A tryptophan on a short helix marked this site, with an arginine and a histidine on the next helix and a strand running nearby. The target was the cytotoxic translational repressor of a toxin-antitoxin stability system from Streptomyces jumonjinensis, and the binder was a 126-residue nanobody.

Target sequence: MTWRVIIPTDFQQRIWDLPPGPRSALHDFVAERLRIDPHAATSPYGQDPGGPVQVRTAAVGPLITAWIVSAKSGDITLVELVHAG

Starting nanobody, numbered sequentially rather than by an antibody scheme: QVQLVESGGGLVQAGGSLRLSCAASGRTDDIEMVGWFRQAQGKEREFVATISWGGGKTYYTNSVKGRFTISRDDATNTVYLQMNSLKPEDTAIYYCAASNVVLGSGQILEDFADYWGQGTQVTVSS

Backbone model:
Amino acid sequence: MTWRVIIPTDFQQRIWDLPPGPRSALHDFVAERLRIDPHAATSPYGQDPGGPVQVRTAAVGPLITAWIVSAKSGDITLVELVHAG
Amino acid sequence: QVQLVESGGGLVQAGGSLRLSCAASGRTDDIEMVGWFRQAQGKEREFVATISWGGGKTYYTNSVKGRFTISRDDATNTVYLQMNSLKPEDTAIYYCAASNVVLGSGQILEDFADYWGQGTQVTVSS
């Protein structure tokens, strides 16, 4: 099953403004891990009871990211991006 | 793996038209967006136009809006860029690019373009 990764408009400028290293790391994470196996690539947010739509997080180098992973639609949507540096 | 091959470039007088083609082959089922970039000599590569792989949604940079039309032939996995009312400033190498990611603005970010063609030269004489 191939997941569809969605980067909403409001995050594209924020990604564009990242330094090249973190921006490249985010791309590699998405291309090589997240869209392949999102549950292996991320951790549950909080105490997740399980279900078809989950909030999940991942650290990607200096980035803290959060995603909505929907098994109903097959979509993975970026919902938080924080650059700790 | 996805391969993108451009064709249709050439020399044309100002006010003229060209149609560029981008044939996609390989594992095209993972493609979400296809588009065109261009690079004029001595300048950075810039985004031109995008179409969703499903063919329904298009986006254009402002300088080509109304003059260029992007389209897709689903039967042949080929994306076209119809370029009308060409100007000398449209002179560039035009690259086809594809992304595995849905980008909400419609613009493919260059760093998120997963596959690139070899480029085809478009030269517009005054």
């Amino acid at each position: 099953m191939t997941w569809r990764v969605i980067i909403p408009t409001d995050f594209q400028q924020r990604i564009w403004d990242l330094p090249p290293g973190p921006r490249s790391a985010l791309h590699d994470f998405v291309a090589e891990r997240l869209r392949i196996d999102p549950h292996a690539a991320t951790s549950p947010y909080g105490q997740d009871p399980g279900g078809p739509v989950q909030v999940r997080t991942a650290a990607v180098g200096p980035l803290i990211t959060a995603w909505i992973v929907s098994a109903k639609s097959g979509d993975i949507t970026l919902v938080e991006l924080v650059h700790a540096g | 793996q996805v391969q993108l091959v451009e064709s249709g470039g050439g020399l044309v007088q100002a006010g003229g038209s060209l149609r560029l083609s981008c044939a996609a082959s390989g594992r095209t089922d993972d493609i979400e967006m296809v588009g065109w970039f261009r690079q004029a000599q001595g300048k950075e590569r810039e985004f031109v136009a995008t179409i969703s792989w499903g063919g329904g949604k298009t986006y254009y940079t402002n300088s080509v809006k109304g003059r260029f039309t992007i389209s897709r032939d689903d039967a042949t996995n080929t994306v076209y860029l119809q370029m009308n009312s060409l100007k000398p400033e449209d002179t560039a190498i035009y690259y086809c690019a594809a992304s595995n990611v849905v980008l909400g603005s419609g613009q493919i970010l260059e760093d998120f373009a997963d596959y690139w063609g070899q480029g085809t030269q478009v030269t517009v004489s005054s």

Every structure and every effect on binding here was computed, not measured.

CDR3 made most of the starting interface. Its Val102 and Gly104 paired backbone to backbone with the target's strand at Val5 and Ile7. Farther along, binder Leu109 lay against target Ile15 and Trp16, and binder Asp111, Phe112 and Asp114 met the helix bearing target Arg23 and His27. From CDR1, Asp30 and Glu32 reached target Arg35 and Arg4, respectively.

## Mutant 1: Q107V

For the Q107V mutant, predicted affinity improved. Valine kept glutamine's backbone hydrogen bond to target Gln12, so the contacts did not explain the gain. This became the incumbent, the design on which the next mutations were made.

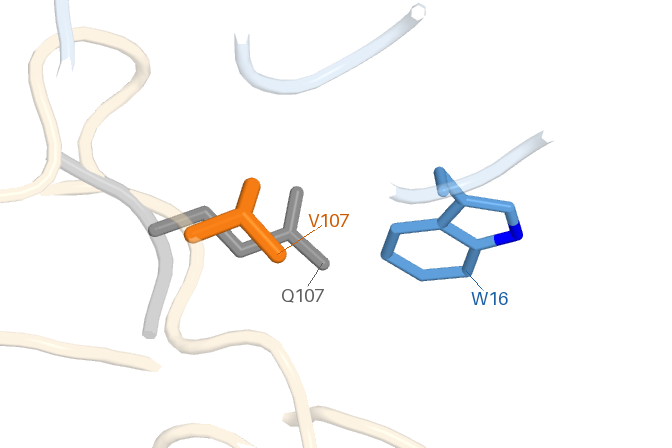
Q107V beside target Trp16, with the old side chain gray, the new one orange and target residues blue. Here and below, any dashes link polar atoms that lie close in one sampled model; the text follows the consensus of the predictions, so the two can differ.

## Mutant 2: D114N

On a quick pass, D114N seemed to hurt modelled binding. Asparagine still hydrogen-bonded to target His27, and binder Asp111 added a backbone bond to that histidine. A carboxylate may simply have been a better partner than a neutral amide. Asp114 stayed.

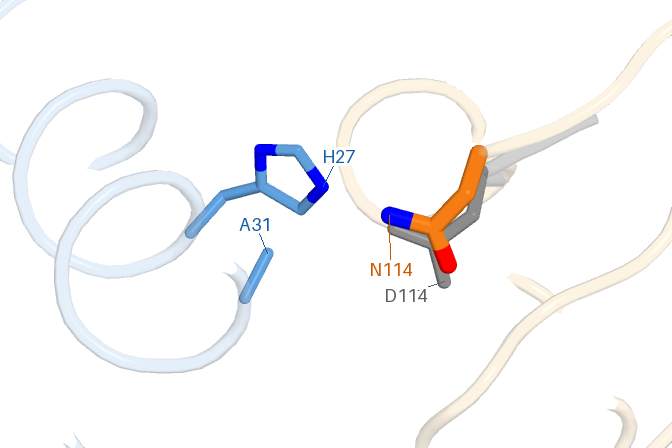
D114N with target His27 and Ala31.

## Mutant 3: L109Y

L109Y left the nanobody a far weaker predicted binder and was dropped. Leucine had rested on target Ile15 and Trp16, whereas the mutant could not be placed reliably. The larger, hydroxyl-tipped ring perhaps did not fit against this helix.

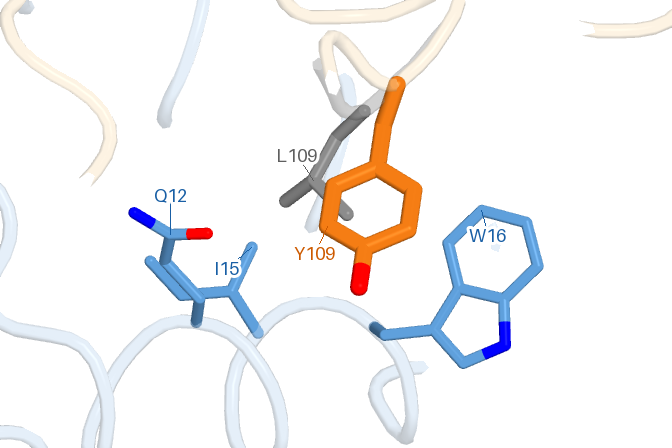
L109Y with target Gln12, Ile15 and Trp16.

## Mutant 4: S105G

Predicted affinity for S105G went down. Glycine kept the backbone bonds to target Thr9 and Gln12 but lacked serine's side-chain hydrogen bond to Gln12. Binder Gly104 and Val107 also lost their bonds to that glutamine, suggesting that serine helped organize the turn. Ser105 was retained.

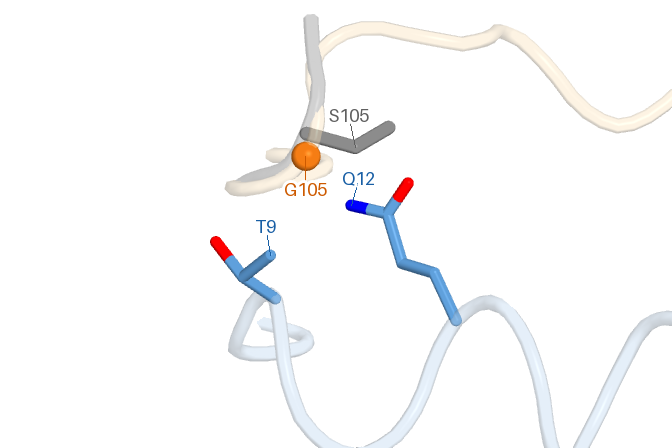
S105G with target Thr9 and Gln12.

## Mutant 5: D30Y+V101L+G104A

Upon D30Y+V101L+G104A, the complex was predicted to form far less readily. The original residues had supplied a salt bridge to target Arg35, packing on target Val5 and backbone pairing with target Ile7. No dependable structure emerged, and no single mutation could be blamed. All three were discarded.

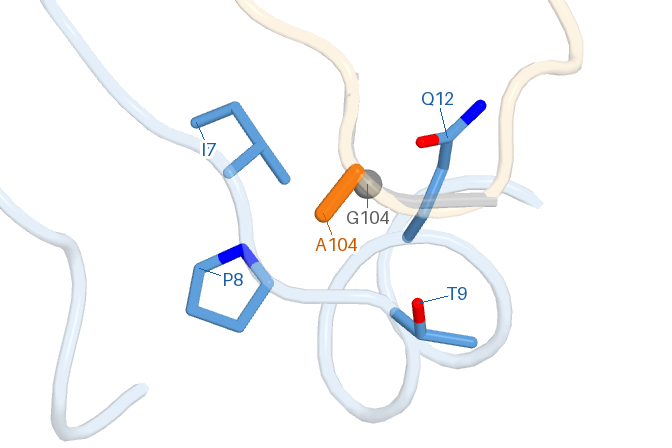
G104A with target Ile7, Pro8, Thr9 and Gln12.

## Mutant 6: D114Q

The D114Q mutant's expected affinity sank far below the incumbent's. Its placement was too uncertain to tell whether the hydrogen bond to target His27 survived. Like asparagine, glutamine removed the charge, and its extra length may have compounded the loss. Asp114 stayed again.

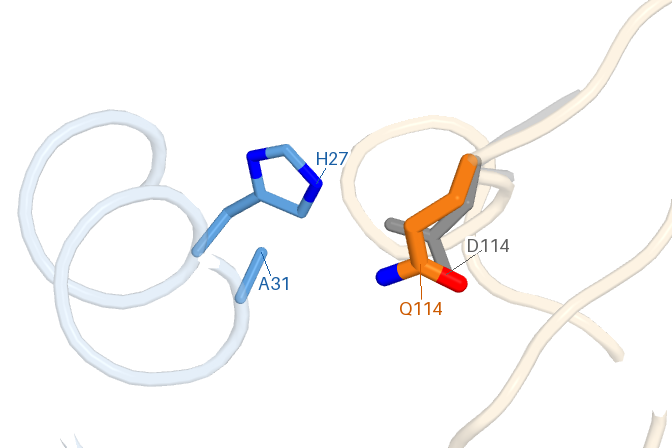
D114Q with target His27 and Ala31.

## Mutant 7: L103F

With L103F, computed affinity improved. Phenylalanine touched target Ile7 and Gln12 just as leucine had, and its broader ring plausibly covered that patch more fully. The incumbent now carried Q107V+L103F.

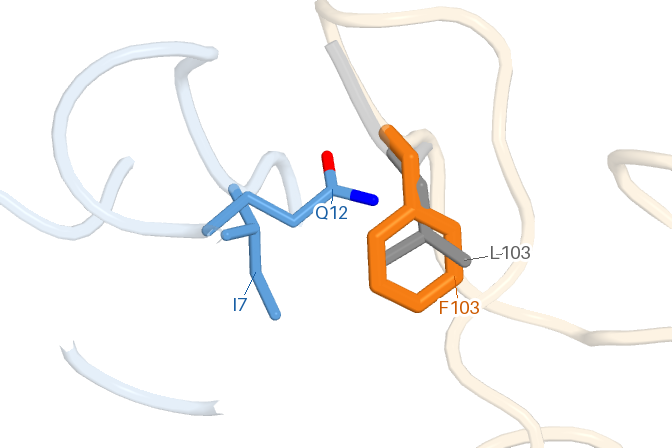
L103F with target Ile7 and Gln12.

## Mutant 8: S105I

S105I seemed to hurt predicted binding badly and was rejected. Isoleucine lay against target Thr9 and Gln12 but could not make serine's side-chain hydrogen bond, and binder positions 104 and 105 both lost their backbone bonds to Thr9. Together with S105G, this pointed to a need for a small hydrogen-bonding side chain.

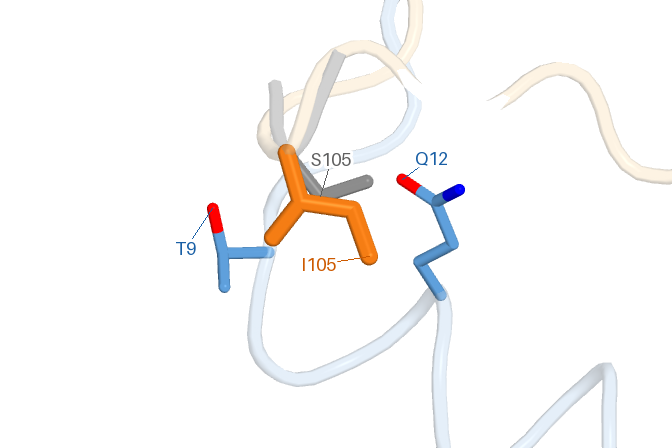
S105I with target Thr9 and Gln12.

## Mutant 9: G104L+D111Y+F112Y

G104L+D111Y+F112Y left a much weaker binder in the prediction, with no trustworthy bound arrangement. It added bulk at the pairing with target Ile7, removed the acid facing target Arg23, and put a hydroxyl on the ring lying against target Ile15, Leu26 and His27. These effects could not be separated, and the incumbent stood.

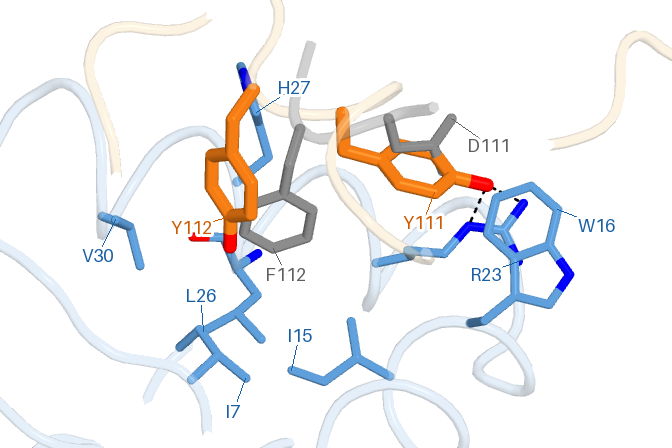
F112Y and D111Y with target Ile7, Ile15, Trp16, Arg23, Leu26, His27 and Val30.

## Mutant 10: D111F

Predicted affinity for D111F fell. The salt bridge to target Arg23 gave way to ring contacts with target Ile15, Trp16 and Arg23, while binder Phe112 shifted from target Ile15 to Val30. The new packing apparently did not repay the lost charge pair, and the mutation was set aside.

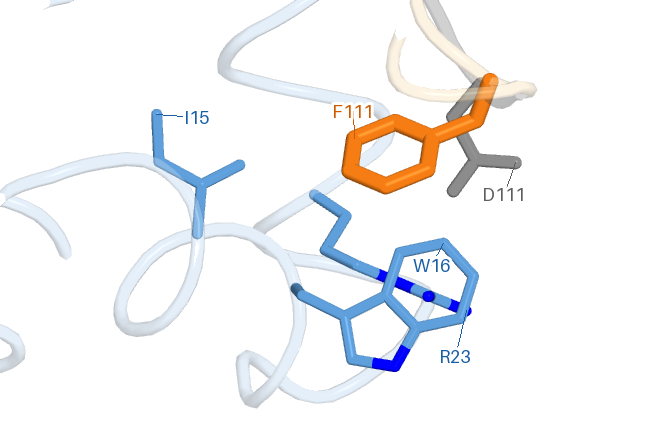
D111F with target Ile15, Trp16 and Arg23.

## Mutant 11: S105D+L109Q+F112R

Upon S105D+L109Q+F112R, the modelled complex formed far less readily, and its geometry was unresolved. Two hydrophobic residues facing the target's helices had become polar or charged, and the serine bonded to target Gln12 had become an acid. Any of these could have been responsible, and none was kept.

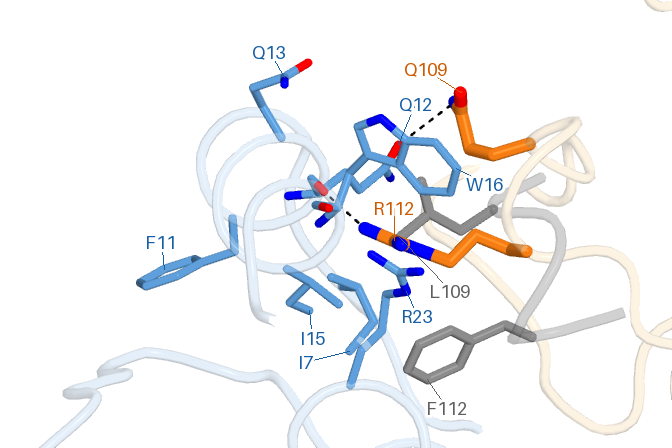
F112R and L109Q with target residues including Gln12, Ile15, Trp16 and Arg23.

## Mutant 12: G104E+L109P+D111E

The expected affinity of G104E+L109P+D111E rose above the incumbent's. Binder Glu104 kept the backbone pairing with target Ile7 and traded a bond to target Thr9 for packing on Ile6 and Pro8. Binder Pro109 touched only target Trp16, where leucine had also reached Gln12 and Ile15, and binder Glu111 preserved the salt bridge to target Arg23. Packing against target Gln12 passed from binder Phe103 to Ser105. All three mutations were carried forward, their individual contributions unknown.

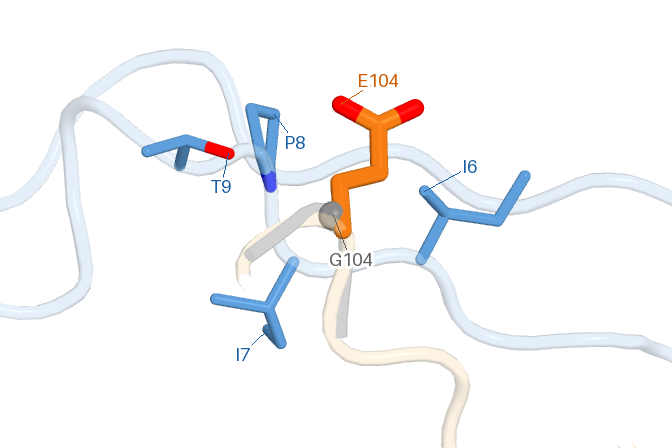
G104E with target Ile6, Ile7, Pro8 and Thr9.

## Mutant 13: V34I

For V34I, computed affinity held about steady. Neither side chain at this CDR1 position made lasting contact with the target, although binder Phe112 lost touch with target Ile15. The incumbent kept Val34.

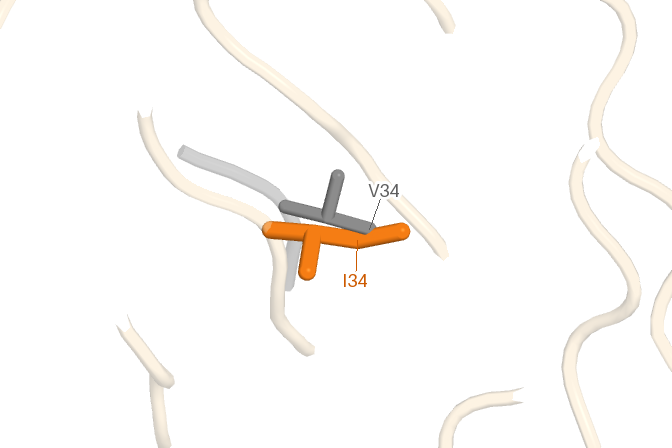
V34I, with no target residue near enough to draw.

## Mutant 14: V107L+E111Y

V107L+E111Y seemed to hurt modelled binding and was not adopted. Leucine retained the backbone bond to target Gln12. Tyrosine exchanged the salt bridge for packing on target Ile15, Trp16 and Arg23. The resemblance to D111F made the lost charge a likely cause, though this pair did not isolate it.

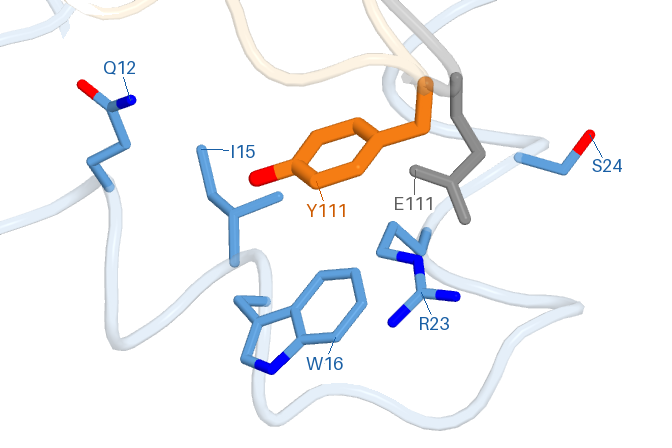
E111Y with target Gln12, Ile15, Trp16, Arg23 and Ser24.

## Mutant 15: F103T+V107S

F103T+V107S left the nanobody a far poorer predicted binder, with no credible docking. Small polar residues replaced the ring on target Ile7 and the valine whose backbone bonded to target Gln12. Lost hydrophobic surface was a plausible reason, and both mutations were dropped.

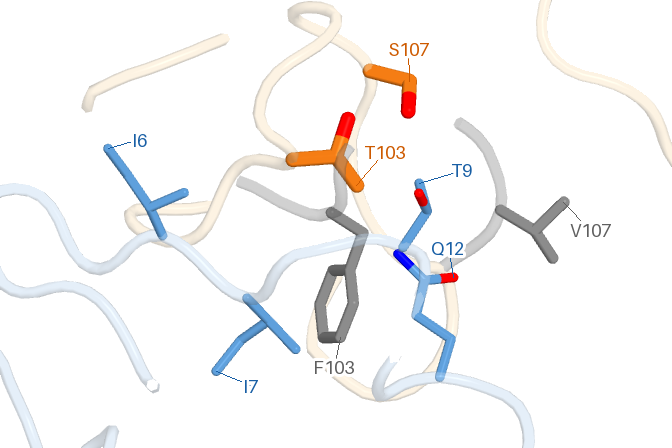
F103T and V107S with target Ile6, Ile7, Thr9 and Gln12.

## Mutant 16: E32Q+V101T

Predicted affinity for E32Q+V101T went up. Both replacements kept roughly the old shapes and the same partners: target Arg4 for glutamine, and target Val5 and Ile7 for threonine. Elsewhere, binder Asp30 gained packing on target Arg35, and binder Glu111 a backbone bond to target His27, so the benefit may have been indirect. The pair joined the incumbent.

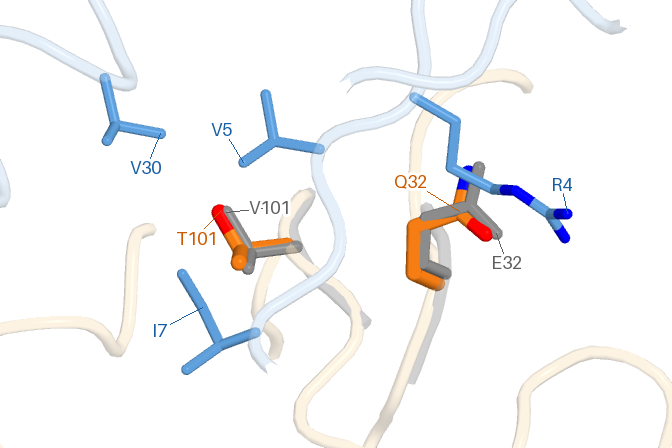
V101T and E32Q with target Arg4, Val5, Ile7 and Val30.

## Mutant 17: Q32E+V102D+E104I

Upon Q32E+V102D+E104I, the complex was computed to form much less readily. Binder Glu32 still touched target Arg4, and binder Asp102 gained a salt bridge to it. However, binder Ile104 lost the backbone pairing with target Ile7 and the contact with Pro8, while binder Ser105 lost its bond to target Thr9. Fraying of this stretch may have outweighed the new charge pair. The incumbent was unchanged.

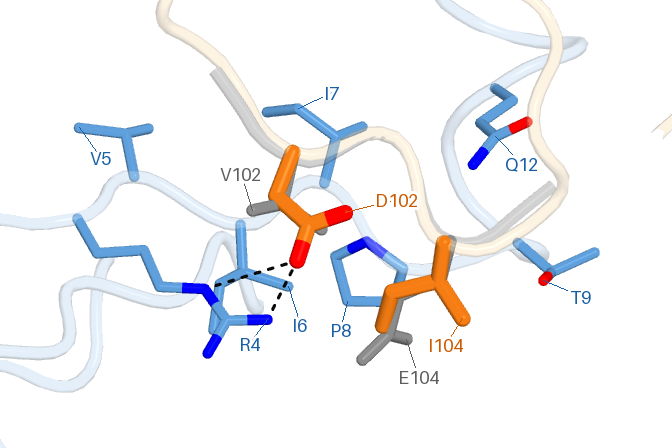
V102D and E104I with target Arg4 through Thr9 and Gln12.

## The resulting design

The best design was mutant 16, which carried E32Q+V101T+L103F+G104E+Q107V+L109P+D111E. It was predicted to bind far better than the start, with a confidently modelled interface.

Final sequence: QVQLVESGGGLVQAGGSLRLSCAASGRTDDIQMVGWFRQAQGKEREFVATISWGGGKTYYTNSVKGRFTISRDDATNTVYLQMNSLKPEDTAIYYCAASNTVFESGVIPEEFADYWGQGTQVTVSS

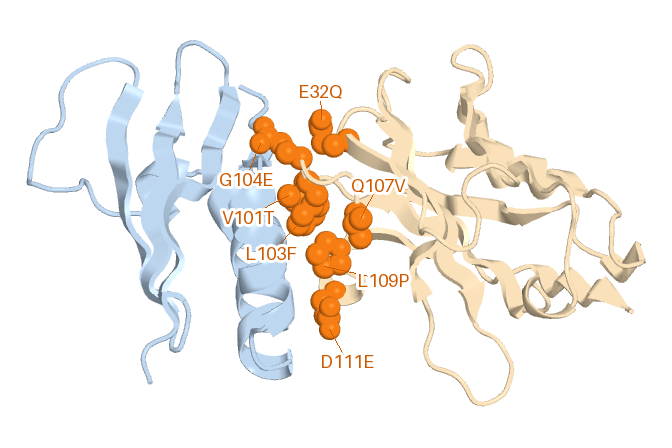
The final complex, with the target pale blue, the binder pale orange and side chains that differ from the start as orange spheres.

## What the predictions favored

Along the target's strand, the predictions favored intact backbone pairing from binder positions 102 and 104 to target Val5 and Ile7, with phenylalanine at binder 103 covering Ile7. Binder 104 did not have to be glycine, since glutamate kept the pairing. In the following turn, binder 105 did best as a serine hydrogen-bonded to target Gln12, and binder 107 as valine, which ended up against target Trp16.

On the helices, the favored binder had leucine or proline at 109 against target Trp16, an acid at 111 for target Arg23, phenylalanine at 112 on target Leu26 and His27, and aspartate at 114 for that same histidine. Its Asp30 held target Arg35, while its Gln32 and Thr101 were supported only as a pair.

The predictions argued against trading the acid at binder 111 for a ring, and against amides at 114, tyrosine at 109, and glycine or isoleucine at 105. Making binder 102, 103 or 112 more polar also fared badly, though only in combination with other mutations. Added packing did not make up for losing the salt bridge to target Arg23 or the serine's hydrogen bond to target Gln12.